# Mutations in a nanobody against a polymerase nucleotidyl transferase domain

The target is a polymerase nucleotidyl transferase domain-containing protein from Pseudomonadota.

Target sequence: MVRRIKTAELELRRRGVAHLSVFGSVAKGLERQDSDVDIAVDIEPGRSFSVIRMEDTRLMLEDVLGRPVDLGETSTLRPHIRESFEQDRVQVF

Starting nanobody, numbered sequentially along its chain: QLQLVESGGGLVQAGGSMRLSCAASRNIANYYMGWHRQAPGKQRELVAKIMYDEGSYADSVKGRFTISRDNTKNTVYLQMNSLKVEDTAVYYCAAKEALFGPRYWGQGTQVTVSS

Predicted complex (target, then binder):
């Protein structure tokens, strides 16, 4: 999982991704075959990520991982999701 | 709590077409909507998924199935063409609230493809 995402690090950084973490059931090893991979990203300071770019990036990550992906910005996590994220995250870069 | 109700299943001959519908009990704009299926003796598998206007598909159905959504009707569709006997399964509508929310399932609708 982490190694596959690392193969896309250069492209993700070109799109404006500063950091990427995996969390949730996949990061804990509790996933089913059709479980989403939960991914949170930090965007490079001074840059913005359009809805279109976010969706394109989510689809690219689905292609890289061969699995469903739920993708969001770390700064927008709701409080109870943030608590889980802080406990379970695996920072990829 | 989101409720999902599938409809449109039934018996169809191989090579035929069928459209499934999934009605949601409230607005689905912030949900990844999808169709899964479970054949007898097999695990449930993802068939198609859509967030906005572009769907993604399992390899086994690519080019034959089309997922679409109508947010004004809170409804998701699965158009199934060129049906094969191996498409026989119970089809479930699924909704996953975006930004790491919960997943909801419908009760399922049977699709049977006869040779």
């Amino acid at each position: 999982m982490v190694r596959r995402i690392k193969t896309a690090e250069l492209e993700l950084r070109r799109r404006g991704v500063a950091h990427l973490s995996v969390f949730g059931s996949v990061a804990k090893g509790l996933e089913r075959q059709d479980s989403d991979v939960d991914i949170a990203v930090d965007i490079e300071p001074g840059r913005s990520f359009s809805v279109i770019r976010m969706e394109d990036t989510r689809l690219m990550l689905e292609d890289v991982l061969g699995r469903p992906v739920d993708l969001g910005e770390t700064s927008t996590l709701r409080p109870h999701i943030r608590e889980s994220f802080e406990q379970d995250r695996v920072q990829v870069f | 709590q989101l409720q999902l109700v599938e409809s449109g299943g039934g018996l169809v001959q191989a090579g035929g077409s069928m459209r499934l519908s999934c009605a949601a009990s409230r607005n689905i704009a912030n949900y990844y909507m999808g169709w899964h299926r479970q054949a007898p003796g097999k695990q449930r598998e993802l068939v198609a998924k859509i967030m906005y206007d572009e769907g993604s598909y399992a390899d086994s159905v690519k080019g034959r199935f089309t997922i679409s959504r109508d947010n004004t009707k809170n409804t998701v569709y699965l158009q199934m063409n060129s049906l094969k006997v191996e498409d026989t399964a119970v089809y479930y509508c699924a909704a996953k609230e975006a930004l790491f929310g919960p997943r909801y399932w419908g009760q399922g609708t049977q699709v049977t493809v006869s040779s």

All structures and outcomes here are computed rather than measured, so real binding may differ.

## Gly55Thr

Q: How does Gly55Thr, in the binder's CDR2, compare with the starting design?

A: It ranks worse, and the start remains the running best. Gly55 has no consistent target contact, and the mutant cannot be placed reliably. Contacts do not explain the loss.

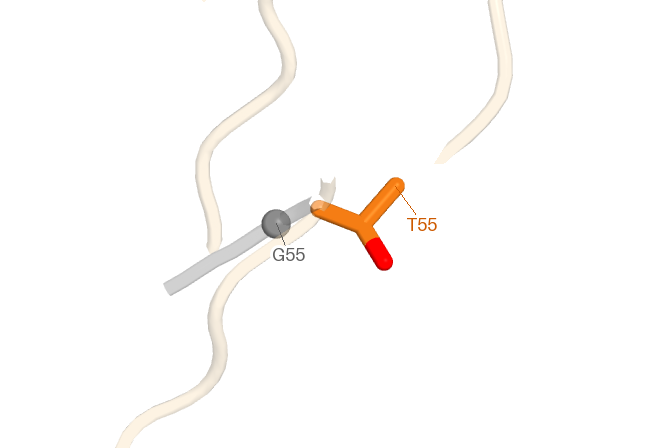
Gly55Thr, with the old side chain gray and the new one orange; target residues, blue elsewhere, are too distant to appear. Dashes in these pictures mark polar contacts in a single prediction; a bond that most other predictions lack is treated as absent in the text.

## Ala98Arg

Q: What comes of adding a positive charge to CDR3 with Ala98Arg?

A: The ranking is essentially unchanged, so alanine stays. Ala98 grazes target Asp70, whereas arginine hydrogen-bonds to the backbone of target Leu71. Binder Lys96 gains a salt bridge to target Asp38, while binder Phe100 picks up target Ala40 but loses Leu71 and Gly72. These changes may cancel out.

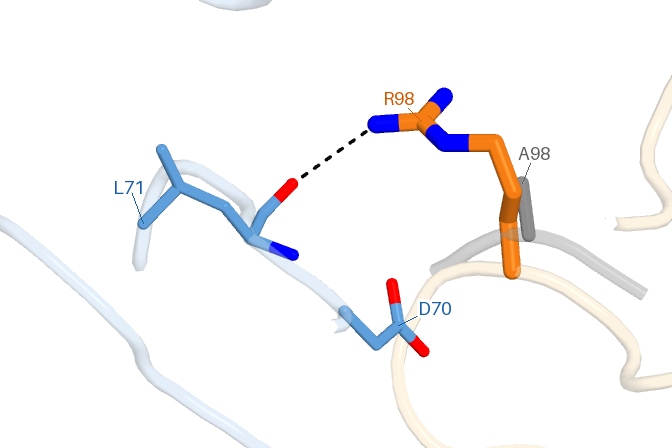
Ala98Arg beside target Asp70 and Leu71.

## Tyr32Met and Tyr52His

Q: What happens when Tyr32Met in CDR1 accompanies Tyr52His in CDR2?

A: The calculation disfavors the pair, and both tyrosines stay. Binder Tyr32 lies against target Arg58 and Asp70, hydrogen-bonding to the latter, while binder Tyr52 covers Val51 and Glu55 on a target helix. The mutant has no dependable placement. Smaller side chains may cover these surfaces poorly, but neither mutation can be blamed individually.

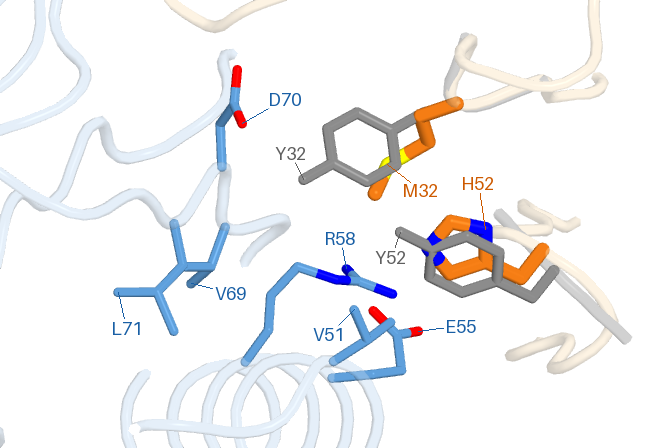
Tyr32Met and Tyr52His overlaid on the earlier pose, with target Val51, Glu55, Arg58 and Asp70.

## Phe100Tyr and Gly101Asn

Q: How do the adjacent CDR3 mutations Phe100Tyr and Gly101Asn fare together?

A: They are predicted to weaken binding and are dropped. Binder Phe100 sits in a largely hydrophobic pocket that includes target Phe23, Ile39, Leu71, Leu77 and Ile81, and binder Gly101 brushes target Asp70 and Arg78. The mutant's binding mode is uncertain. A buried hydroxyl, lost glycine flexibility, or both could be responsible.

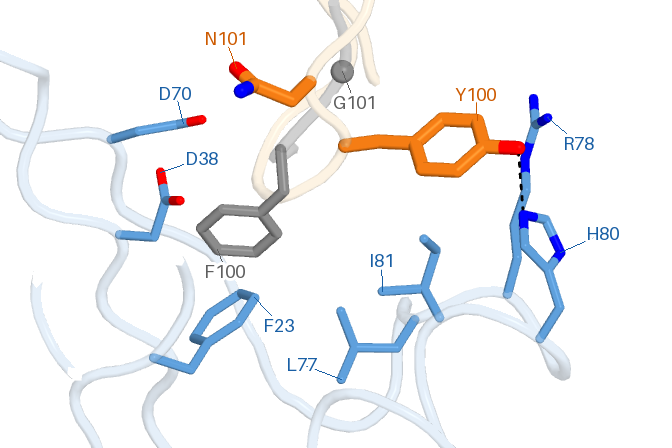
Phe100Tyr and Gly101Asn with target Phe23, Asp70, Leu77, Arg78 and Ile81.

## Met51Val and Arg103Tyr

Q: What is the effect of combining Met51Val in CDR2 with Arg103Tyr in CDR3?

A: This mutant ranks worse and is set aside. Binder Met51 only skims target Glu55 and Arg58, while binder Arg103 forms a salt bridge with target Asp36. No trustworthy arrangement emerges for the mutant. Neutral tyrosine cannot keep that charge pair, though the shorter, branched valine may also contribute.

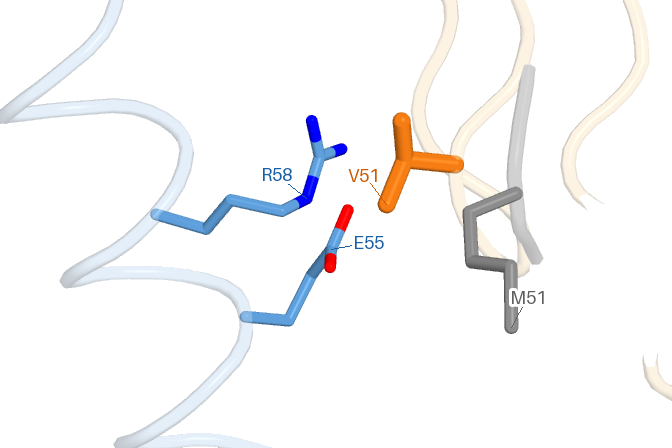
Met51Val overlaid on the earlier pose, near target Glu55 and Arg58.

## Lys96Ile

Q: How does CDR3 respond to Lys96Ile?

A: The mutation is predicted to destabilize the complex, so lysine stays. Lys96 rests against target Asp36 and forms a salt bridge with target Asp70. The mutant's contacts cannot be assigned reliably, but a hydrocarbon side chain is probably a poor match for this acidic patch.

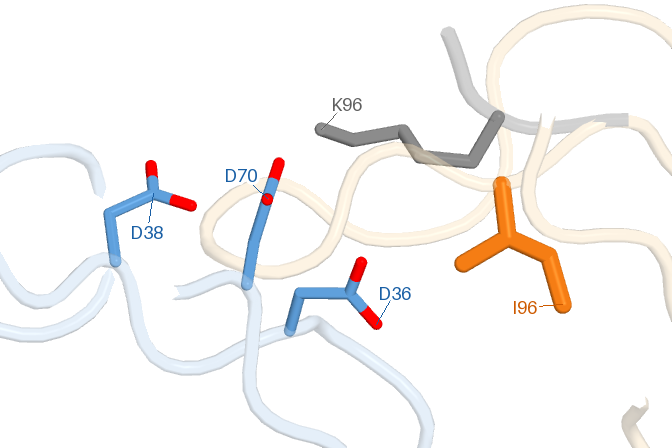
Lys96Ile overlaid on the earlier pose, with target Asp36, Asp38 and Asp70.

## Leu99Pro

Q: What follows from placing proline in CDR3 with Leu99Pro?

A: It is favored by the calculation and becomes the running best. Leu99 makes a backbone hydrogen bond to target Asp70; proline gives this up and nestles against target Gly72. Binder Tyr32 also loses its contacts with target Asp70 and gains a hydrogen bond to target Arg58. Proline restricts the backbone, which may hold the loop in a suitable shape and outweigh the lost bonds.

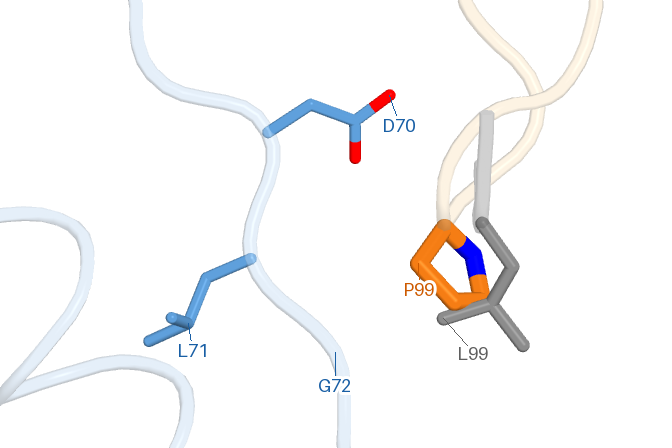
Leu99Pro beside target Asp70, Leu71 and Gly72.

## Tyr52Arg

Q: With Pro99 in the binder, how does Tyr52Arg in CDR2 perform?

A: It ranks worse than the running best and is not kept. The tyrosine lies across target Val51 and Glu55, while the mutant's position is unresolved. Arginine could in principle pair with the glutamate, but an aromatic ring seems better suited to this partly nonpolar surface.

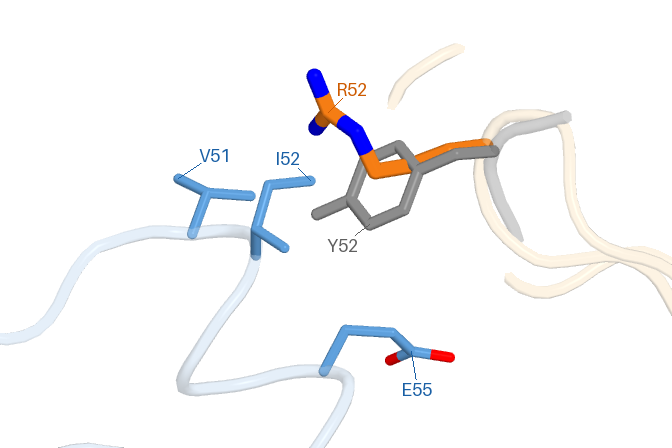
Tyr52Arg overlaid on the earlier pose, with target Val51, Ile52 and Glu55.

## Glu54Arg

Q: What does reversing a CDR2 charge with Glu54Arg do?

A: It is predicted to strengthen binding and joins Leu99Pro in the running best. Glu54 has no lasting target contact, whereas arginine reaches the helix at target Glu55 and Asp56, forming a salt bridge with Asp56. Binder Tyr32 loses its hydrogen bond to target Arg58. The gain plausibly comes from replacing a negative charge with a positive one near two acidic residues.

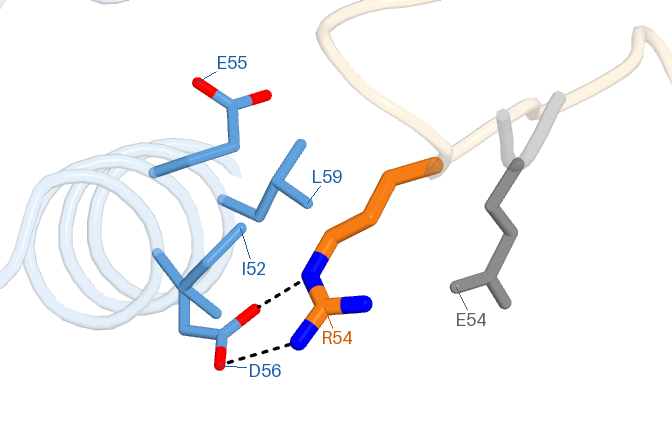
Glu54Arg with target Ile52, Glu55, Asp56 and Leu59.

## Tyr52Trp

Q: How does a larger CDR2 ring, introduced by Tyr52Trp, compare?

A: The calculation disfavors it, and tyrosine stays. In the running best, Tyr52 touches target Val51, Ile52 and Glu55. Tryptophan loses Ile52, although binder Tyr32 regains its hydrogen bond to target Arg58. The bulkier ring apparently fits this helix face less well.

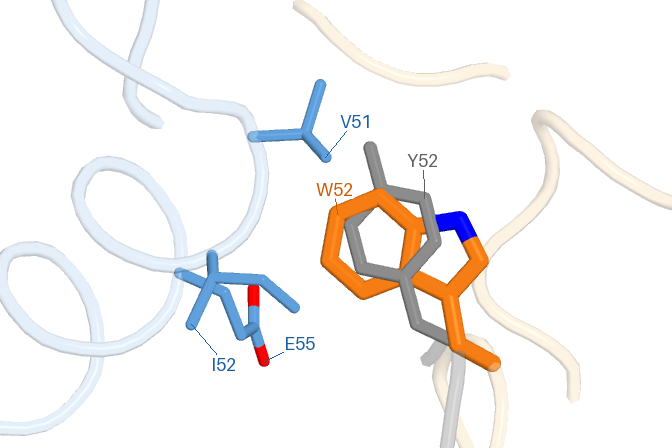
Tyr52Trp against target Val51, Ile52 and Glu55.

## Tyr32Trp and Gly55Thr

Q: What results from pairing Tyr32Trp in CDR1 with Gly55Thr in CDR2?

A: The pair is predicted to stabilize the complex, and both mutations enter the running best. Binder Tyr32 contacts only target Arg58 at this stage. Tryptophan keeps that contact, reaches target Asp70 and hydrogen-bonds to target Glu55. Binder position 55 has no persistent target contact either way. Since Gly55Thr alone ranks worse in the starting design, tryptophan is the likelier source of the gain, though Tyr32Trp is not tested alone.

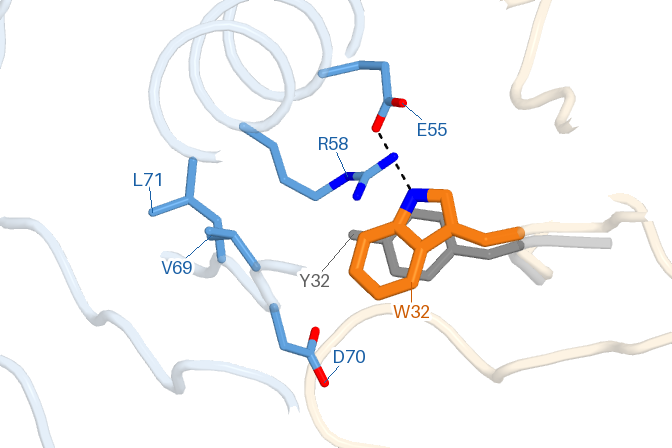
Tyr32Trp with target Glu55, Arg58 and Asp70.

## Phe100Leu

Q: What happens when Phe100Leu makes this CDR3 side chain aliphatic?

A: The mutant ranks far worse and is discarded. Phe100 fills the target pocket around Phe23, Ile39 and Leu77, and its backbone hydrogen-bonds to target Asp70. With leucine, no convincing complex is predicted. Hydrophobicity alone appears insufficient, and the ring's size and flatness probably matter too.

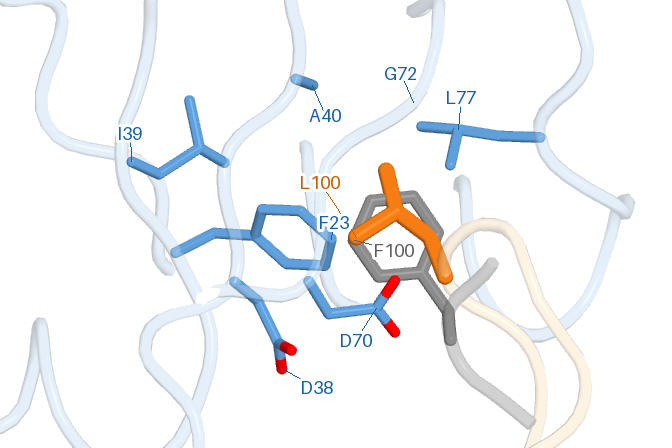
Phe100Leu among target Phe23, Ile39, Asp70 and Leu77.

## Phe100Gln

Q: How does the polar mutation Phe100Gln fare at the same position?

A: It is predicted to weaken binding greatly, so phenylalanine stays. Glutamine keeps the backbone hydrogen bond to target Asp70, adds bonds to that residue's backbone and side chain, and still touches target Phe23 and Ile81. However, it loses target Asp38, Ile39, Leu71, Gly72 and Leu77. Extra hydrogen bonds seem unable to repay so much lost packing.

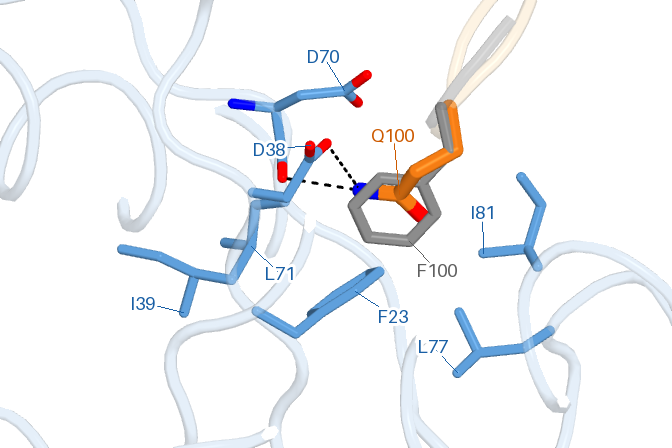
Phe100Gln among target Phe23, Ile39, Asp70, Leu71 and Ile81.

## Phe100Arg

Q: What about a positive charge there, with Phe100Arg?

A: The calculation strongly disfavors it, leaving the running best unchanged. Phenylalanine's extensive pocket contacts give way to an ill-defined binding mode. Although target Asp38 and Asp70 are nearby, burying a charge among the pocket's nonpolar residues is probably too costly.

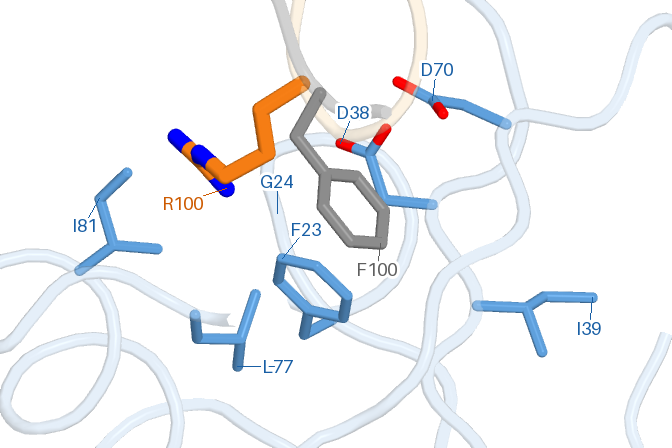
Phe100Arg with target Phe23, Asp38, Asp70 and Leu77.

## Trp32Phe

Q: What is the effect of a smaller CDR1 ring, through Trp32Phe?

A: The complex is predicted to be much less stable, and tryptophan is retained. Phenylalanine still lies against target Arg58 but loses the hydrogen bond to target Glu55 and the contact with target Asp70. This suggests that the indole's reach and its NH donor matter beyond simple aromaticity.

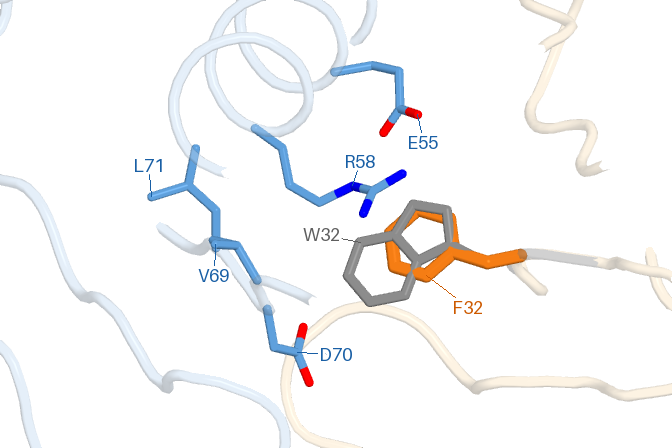
Trp32Phe with target Glu55, Arg58 and Asp70.

## Lys96His

Q: How does Lys96His in CDR3 compare with the running best?

A: It ranks worse and is not adopted. Here Lys96 forms salt bridges with target Asp36 and Asp70. Histidine touches and hydrogen-bonds to Asp70 but makes neither bridge, while binder Arg54 gains packing against target Asp56. Being shorter and mostly neutral, histidine probably fails, like isoleucine, to complement the acidic patch.

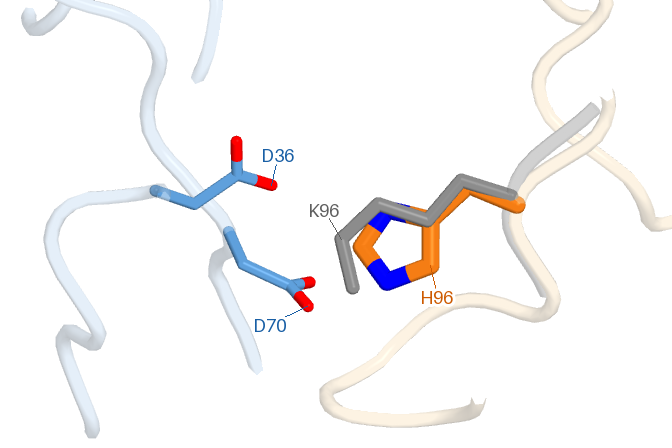
Lys96His beside target Asp36 and Asp70.

## The final design and what the target wants

The best design overall carries Tyr32Trp, Glu54Arg, Gly55Thr and Leu99Pro. It ranks far better than the start, and its interface is predicted with moderate confidence.

Final sequence: QLQLVESGGGLVQAGGSMRLSCAASRNIANYWMGWHRQAPGKQRELVAKIMYDRTSYADSVKGRFTISRDNTKNTVYLQMNSLKVEDTAVYYCAAKEAPFGPRYWGQGTQVTVSS

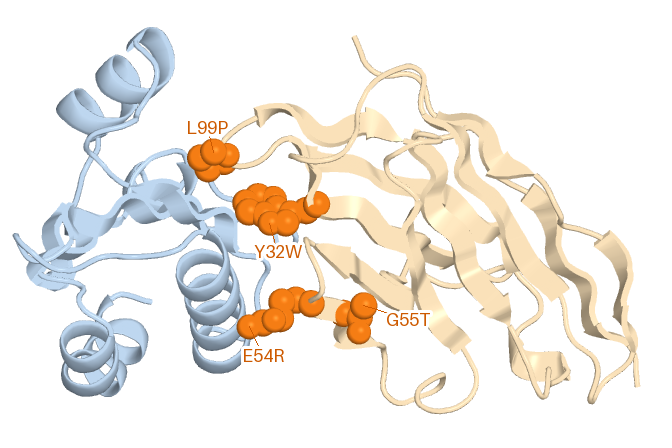
The final complex, with the target pale blue, the binder pale orange and side chains that differ from the start as orange spheres.

The predictions favor a binder anchored by aromatic side chains, each fitted to its site. Phe100 fills the target's hydrophobic pocket, Trp32 spans target Glu55, Arg58 and Asp70, and Tyr52 covers the target helix at Val51, Ile52 and Glu55.

Around these anchors, they favor positive charges facing acidic residues: binder Arg54 with target Asp56, and binder Lys96 with target Asp36 and Asp70. Modelled salt bridges also link binder Arg103 to target Asp36 and binder Lys49 to target Glu62, though neither is tested alone and Lys49 sits near the like-charged target Arg58. Proline is preferred to leucine at binder position 99, perhaps for loop shape.

The predictions argue most strongly against leucine, glutamine or arginine at binder position 100 and phenylalanine at 32. They also discourage arginine or tryptophan at 52 and removal of the positive charge at 96.